# Minibinder variants against the toxin RelE

The target was the addiction module toxin RelE from Bacteroidota.

Target sequence: MVIFSYSTLRDFFQKYPDAKDALISWYKITEKASFSTSHDVKLAFNSVDAIGRGLYVFNIRGNAYRLIVKIKFKSRTVFIRFIGTHQQYDKIDVQSLWKT

Starting binder: QYYPLFFELKKEAERFFSDEREITRFFEKLEKAIDVAKSAQEARKKAIKLFRAFVKKVAGPNAKFTLNVTVDKNDRVTDVKVIN

Here is the predicted structure of the unmutated complex.
């Protein structure tokens, strides 16, 4: 997959160092993968929620962090929409992410 | 079906430009444009037009360049290069 972007993850784990190893692991798995469907994503990751309109929520370092991405299967691209703590995630308006 | 095109465009964009936010914004615009394309040929034409405009925006209005696009026997994009 083509991922936009690593710097978004780097900026986050510079502030939250205990997220680093889990985010880098997620990035490496996703970069090497060729996901064609939601099923392929769920096969690669045990804890992923499809929330509609190409949006996926990942648990990072257990339930400590949430990663939201938009996946475009035709181009095999991944756009990082959100990375934050569980508490920051609870404050998101998910419907606003669907508009992008 | 658009992975070879996006891969080569990202590779070339990152080679000339360091601003990941501008590159990301371009690819988000590209995704929207190809969503409405009726064929792979139309999608490629739209992508090349948008990429030429992106290069001109970043390099400046007086920038002179050639955009070389290579395709294989299966009509897959195998290379994109900004010349000059």

All structures were computer models, and the effects on binding were predicted from them rather than measured.

## 1. Q1→S

The binder mutation Q1→S left predicted binding about the same, so the starting design remained the baseline. The backbone of Q1, in the N-terminal loop, had hydrogen-bonded to that of target K74, whereas serine only grazed target K74 and R76. Binder E31 also lost its hydrogen bond to target T77, and binder D35 its salt bridge to target K72. The contacts did not explain why these losses cost so little.

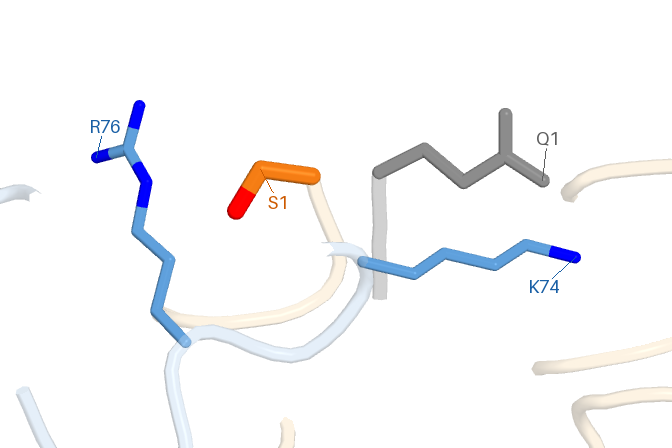
Q1→S beside target K74 and R76, with the old side chain gray, the new one orange and target residues blue. These views use one predicted model apiece and draw its polar contacts as dashes; some don't hold up in repeat predictions, and the text doesn't count them.

## 2. Y3→L and K10→F

Together, Y3→L and K10→F underperformed the baseline in silico. In the binder's first helix, Y3 had rested against target V2 and R76, and K10 against target V2 and F4. The variant could not be placed reliably on RelE, and neither mutation could be blamed individually.

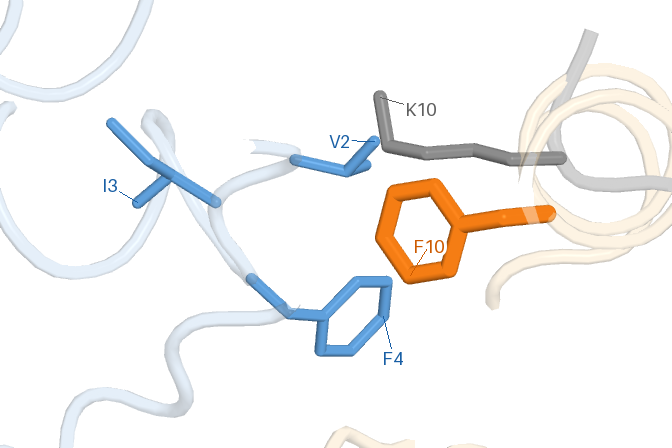
K10→F with target V2, I3 and F4.

## 3. K10→M

K10→M was predicted to impair binding. Methionine might have mimicked the lysine's hydrocarbon stem against target V2 and F4, but no dependable binding mode emerged. This suggested that a long, flexible side chain was not enough, and that the charged tip also mattered.

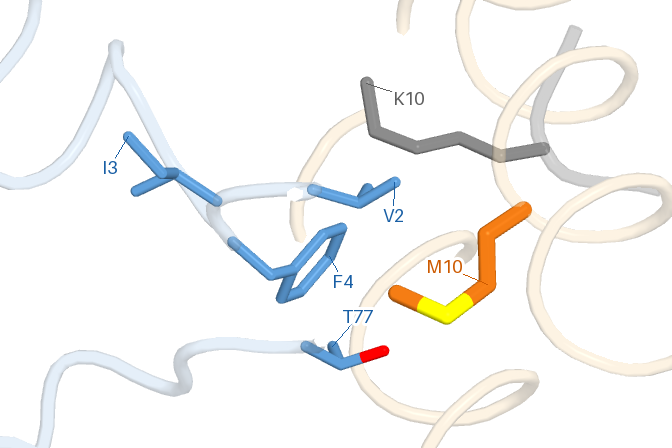
K10→M near target V2, I3, F4 and T77.

## 4. F6→Y

In silico, F6→Y underperformed. Binder F6, in the first helix, had lain against target S75 and T77, while the tyrosine variant's placement was uncertain. Although both target residues were polar, the added hydroxyl may have lacked room or a well-aligned partner.

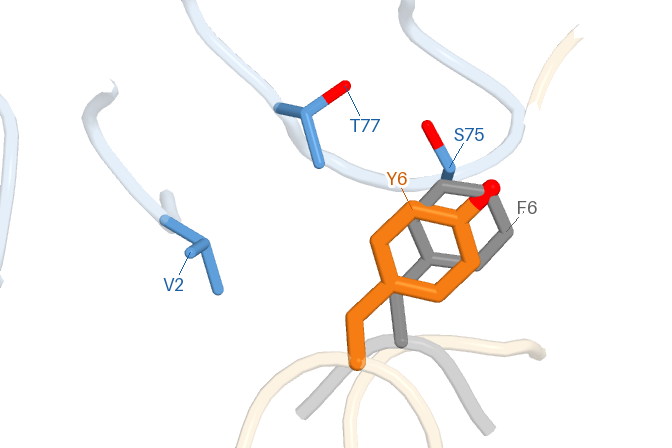
F6→Y with target V2, S75 and T77.

## 5. F6→S

The prediction for F6→S was impaired binding. The ring that had covered target S75 and T77 was gone, and the model gave no trustworthy complex. Together with step 4, this suggested that the site preferred a large, wholly nonpolar side chain.

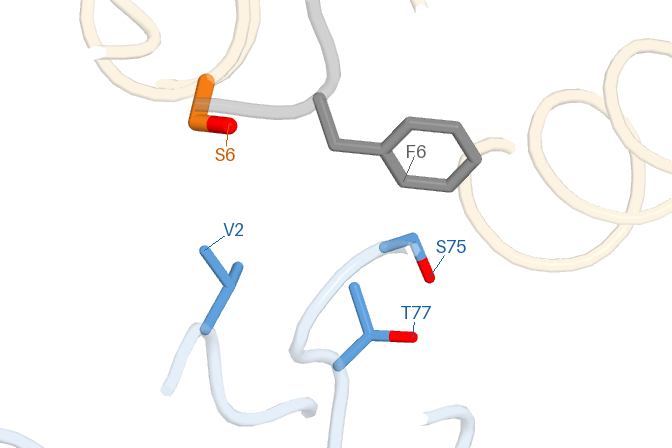
F6→S laid onto the baseline's pose, near target V2, S75 and T77.

## 6. Y3→D and K10→P

The pair Y3→D and K10→P underperformed in silico, with no reliable bound arrangement. Aspartate removed the ring that had met target V2 and R76. Proline replaced the lysine beside target V2 and F4 and, lacking a backbone NH, may have disrupted the first helix. Either could have been responsible.

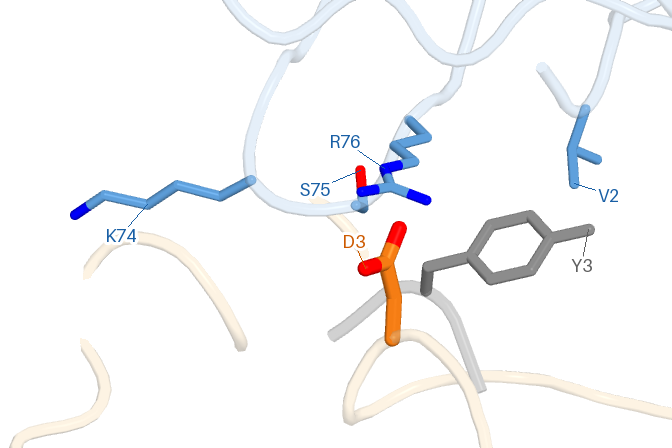
Y3→D superimposed on the baseline's pose, with target V2, K74, S75 and R76.

## 7. L5→I and F27→Y

Combining L5→I with F27→Y was predicted to impair binding. Binder L5, in the first helix, had made no consistent target contact, while F27, in the second, had nestled against target F4 and F79. The variant's position was unresolved, and this step could not separate the added hydroxyl from isoleucine's lower preference for helices.

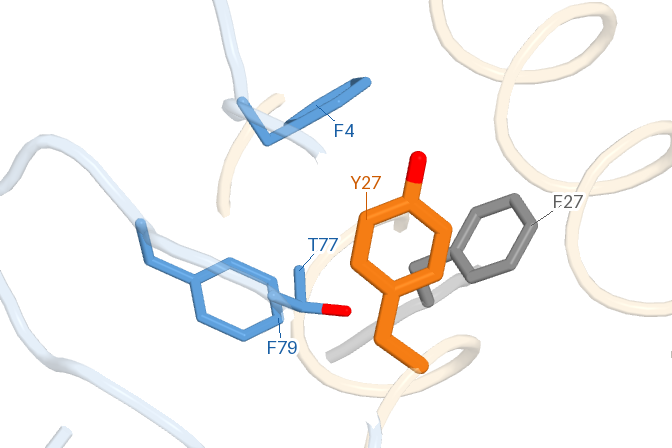
F27→Y with target F4, T77 and F79.

## 8. E31→A

E31→A far outperformed the starting design in silico and became the baseline. In the second helix, glutamate had leaned on target K72 and F79 and hydrogen-bonded to target S75 and T77. Alanine kept the packing without those bonds. Elsewhere, binder Y3 reached target M1, and the backbone of binder A37 bonded to target K74, which lost its backbone bonds to binder Q1 and Y2.

Plausibly, stripping water from a carboxylate beside an aromatic ring had cost more than its hydrogen bonds repaid, a penalty that a methyl group avoided.

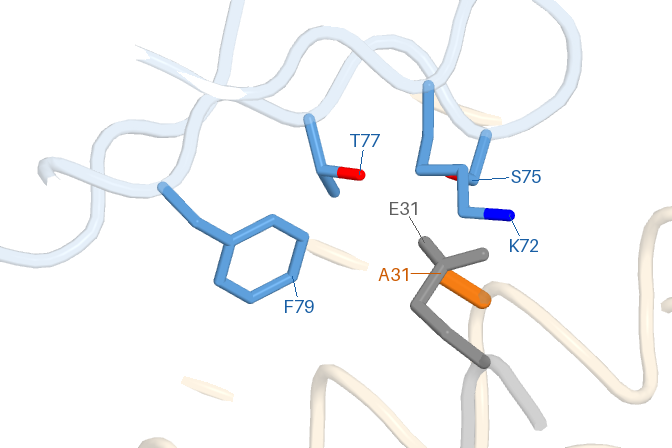
E31→A among target K72, S75, T77 and F79.

## 9. F27→M

Against the new baseline, F27→M was predicted to impair binding severely. Phenylalanine had spanned target F4 and F79, but methionine reached only F4. Binder F6 gained contact with target F4, while binder Y2 and Y3 parted from target S75 and M1, respectively. A flexible hydrophobic chain was apparently a poor substitute for a flat ring in this aromatic cluster.

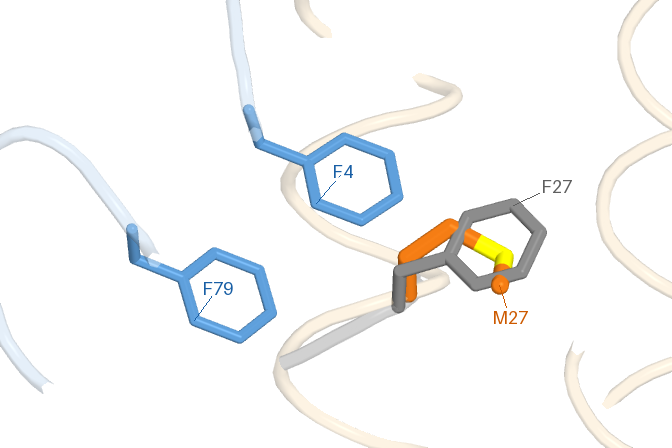
F27→M facing target F4 and F79.

## 10. F27→K

F27→K underperformed by a wide margin in silico. The packing against target F4 and F79 gave way to a complex too uncertain to interpret. Lysine both removed the ring and brought a charge to a nonpolar patch, which probably accounted for the loss.

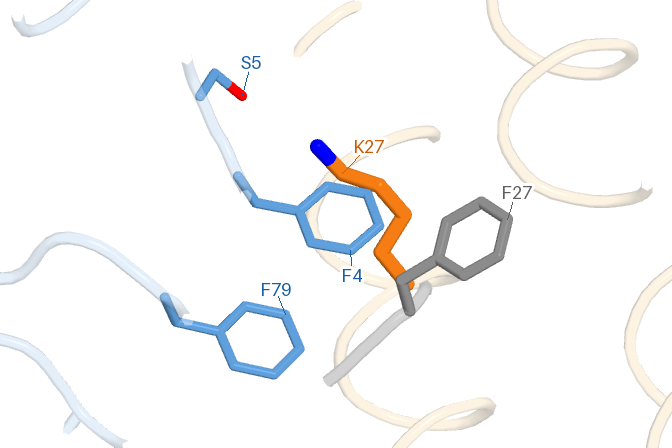
F27→K overlaid on the baseline's pose, beside target F4, S5 and F79.

## 11. F27→Y

On its own, F27→Y was predicted to impair binding. Tyrosine retained the packing with target F4 and F79, but other contacts shifted. Binder Y3 gained a backbone bond to target K74, and binder F6 and D35 settled against target F4 and K72, respectively. Binder Y2 left target S75, and Y3 left target M1. Keeping the ring may explain why the loss was smaller than with methionine or lysine, though the hydroxyl still seemed unwelcome.

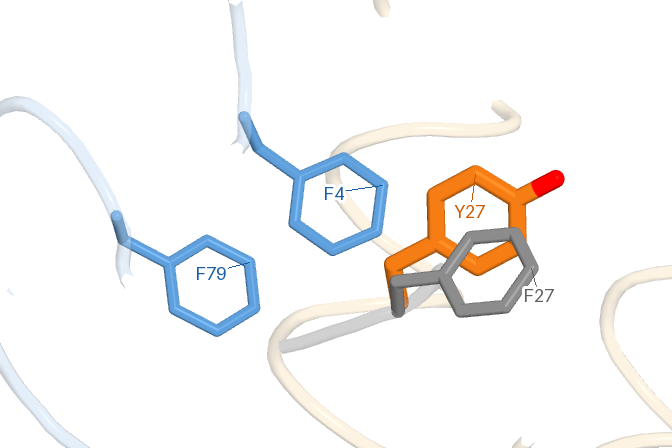
F27→Y next to target F4 and F79.

## 12. E28→I

The E28→I variant underperformed the baseline in silico. From the second helix, glutamate had touched target F79 and formed a salt bridge with target R81. Isoleucine preserved only the F79 contact, so extra hydrophobicity apparently did not make up for the lost charge pair.

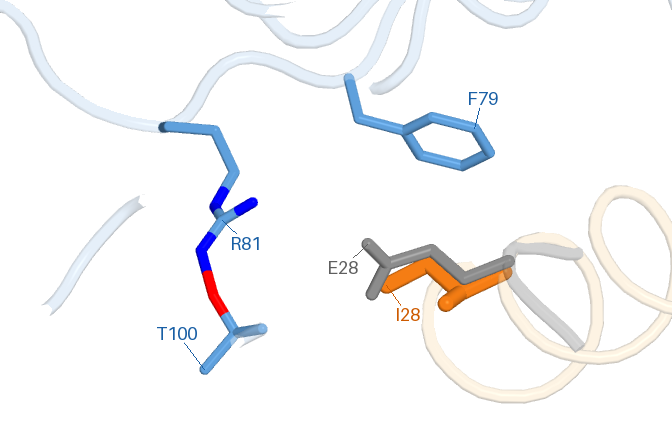
E28→I with target F79, R81 and T100.

## 13. A31→D

A31→D impaired predicted binding. Like alanine, aspartate sat against target K72 and F79, and it added a salt bridge to K72. Binder Y2 and E20 gained hydrogen bonds to the target backbone at K74 and S7, respectively. However, the links from binder Y3 to target M1 and from binder A37 to target K74, which had arrived with alanine, disappeared. Both acidic residues thus trailed alanine, suggesting that a carboxylate suited this position poorly even when it found polar partners.

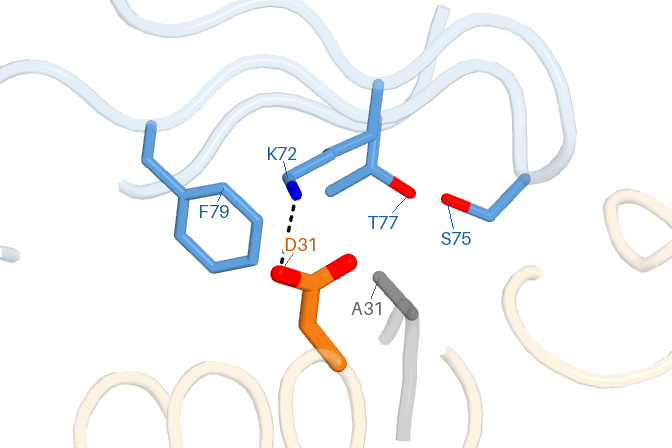
A31→D among target K72, S75, T77 and F79.

## 14. Q1→S

Made in the design carrying A31, Q1→S was predicted to improve binding greatly and was carried forward. Glutamine had only brushed target R76, whereas serine packed against it. Binder Y2 regained its backbone bond to target K74 and gave up contact with target S75.

The same mutation had been neutral in step 1, where the baseline differed only at position 31. Its value therefore depended on that residue, perhaps because alanine changed how the N-terminal loop approached RelE.

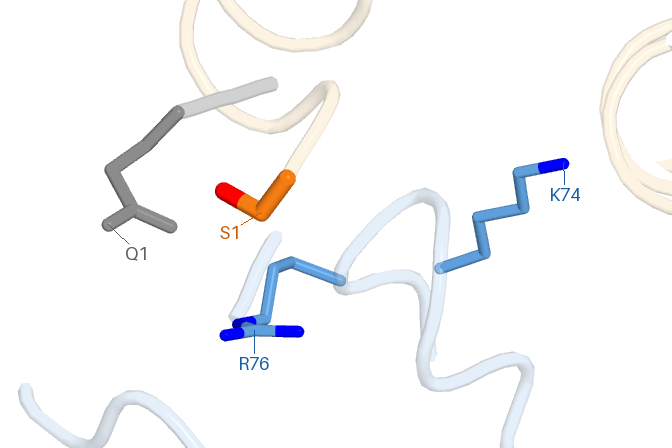
Q1→S alongside target K74 and R76.

## 15. I34→A

I34→A heavily underperformed the updated baseline in silico. Binder I34, in the second helix, had pressed against target K74 and hydrogen-bonded to it through its own backbone. The alanine variant found no convincing placement. Since alanine offered the same backbone groups, the missing side-chain bulk was the likely cause.

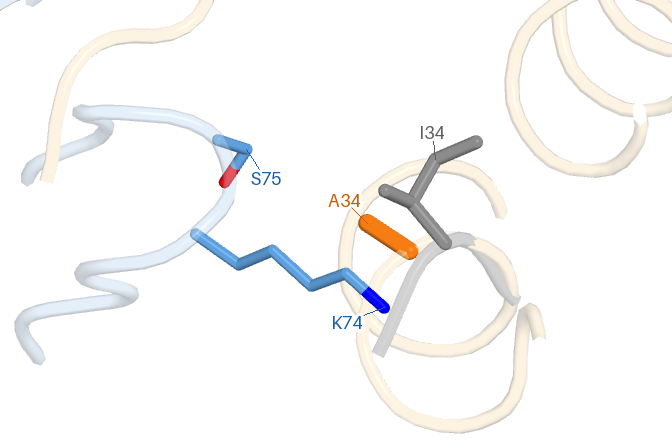
I34→A mapped onto the baseline's pose, with target K74 and S75.

## 16. K32→D and R44→K

With K32→D and R44→K, the binder outperformed the baseline in silico, and both mutations were kept. In the second helix, K32 had scarcely reached target K72, whereas aspartate formed a salt bridge with it. Binder position 44, in the third helix, had no persistent target contact before or after. Turning like charges into an attractive pair was the likelier explanation, but neither mutation was tested alone.

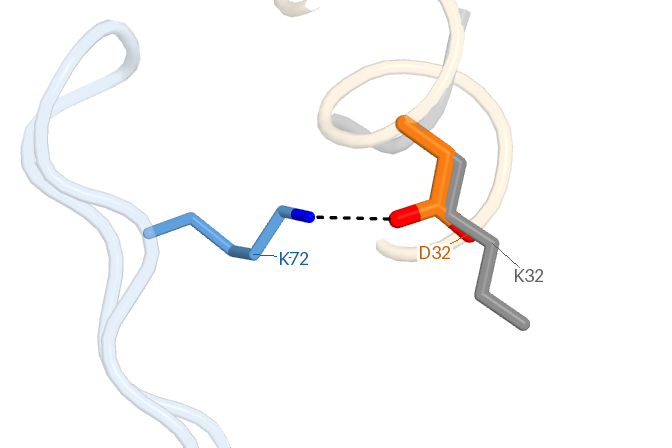
K32→D beside target K72.

## What the predictions favored against RelE

The best design carried Q1→S, E31→A, K32→D and R44→K. It far outperformed the start in silico, and its interface was modelled with confidence.

Final binder: SYYPLFFELKKEAERFFSDEREITRFFEKLADAIDVAKSAQEAKKKAIKLFRAFVKKVAGPNAKFTLNVTVDKNDRVTDVKVIN

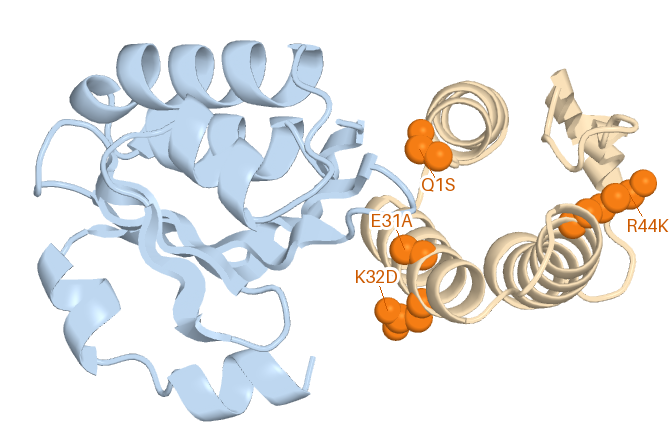
The final complex, with RelE pale blue, the binder pale orange and side chains differing from the start as orange spheres.

The predictions favored nonpolar packing from the binder's second helix: phenylalanine at 27 against target F4 and F79, a small alanine at 31 beside target K72 and F79, and a bulky isoleucine at 34 against target K74. Nearby, they favored acidic side chains facing basic ones, with binder E28 paired to target R81, and binder D32 and D35 to target K72. Of these acids, only E28 was tested in isolation.

In the first helix, the preferred residues were phenylalanine at 6, over target S75 and T77, and lysine at 10, along target V2 and F4. Binder Y3 covered target M1, V2 and R76, though it was only ever replaced alongside another mutation. Serine at binder position 1 helped once A31 was present.

The binder changes to avoid, by these predictions, were a carboxylate at 31, a hydroxyl on or loss of the ring at 6 or 27, methionine at 10, isoleucine in place of the acid at 28, and trimming 34 to alanine.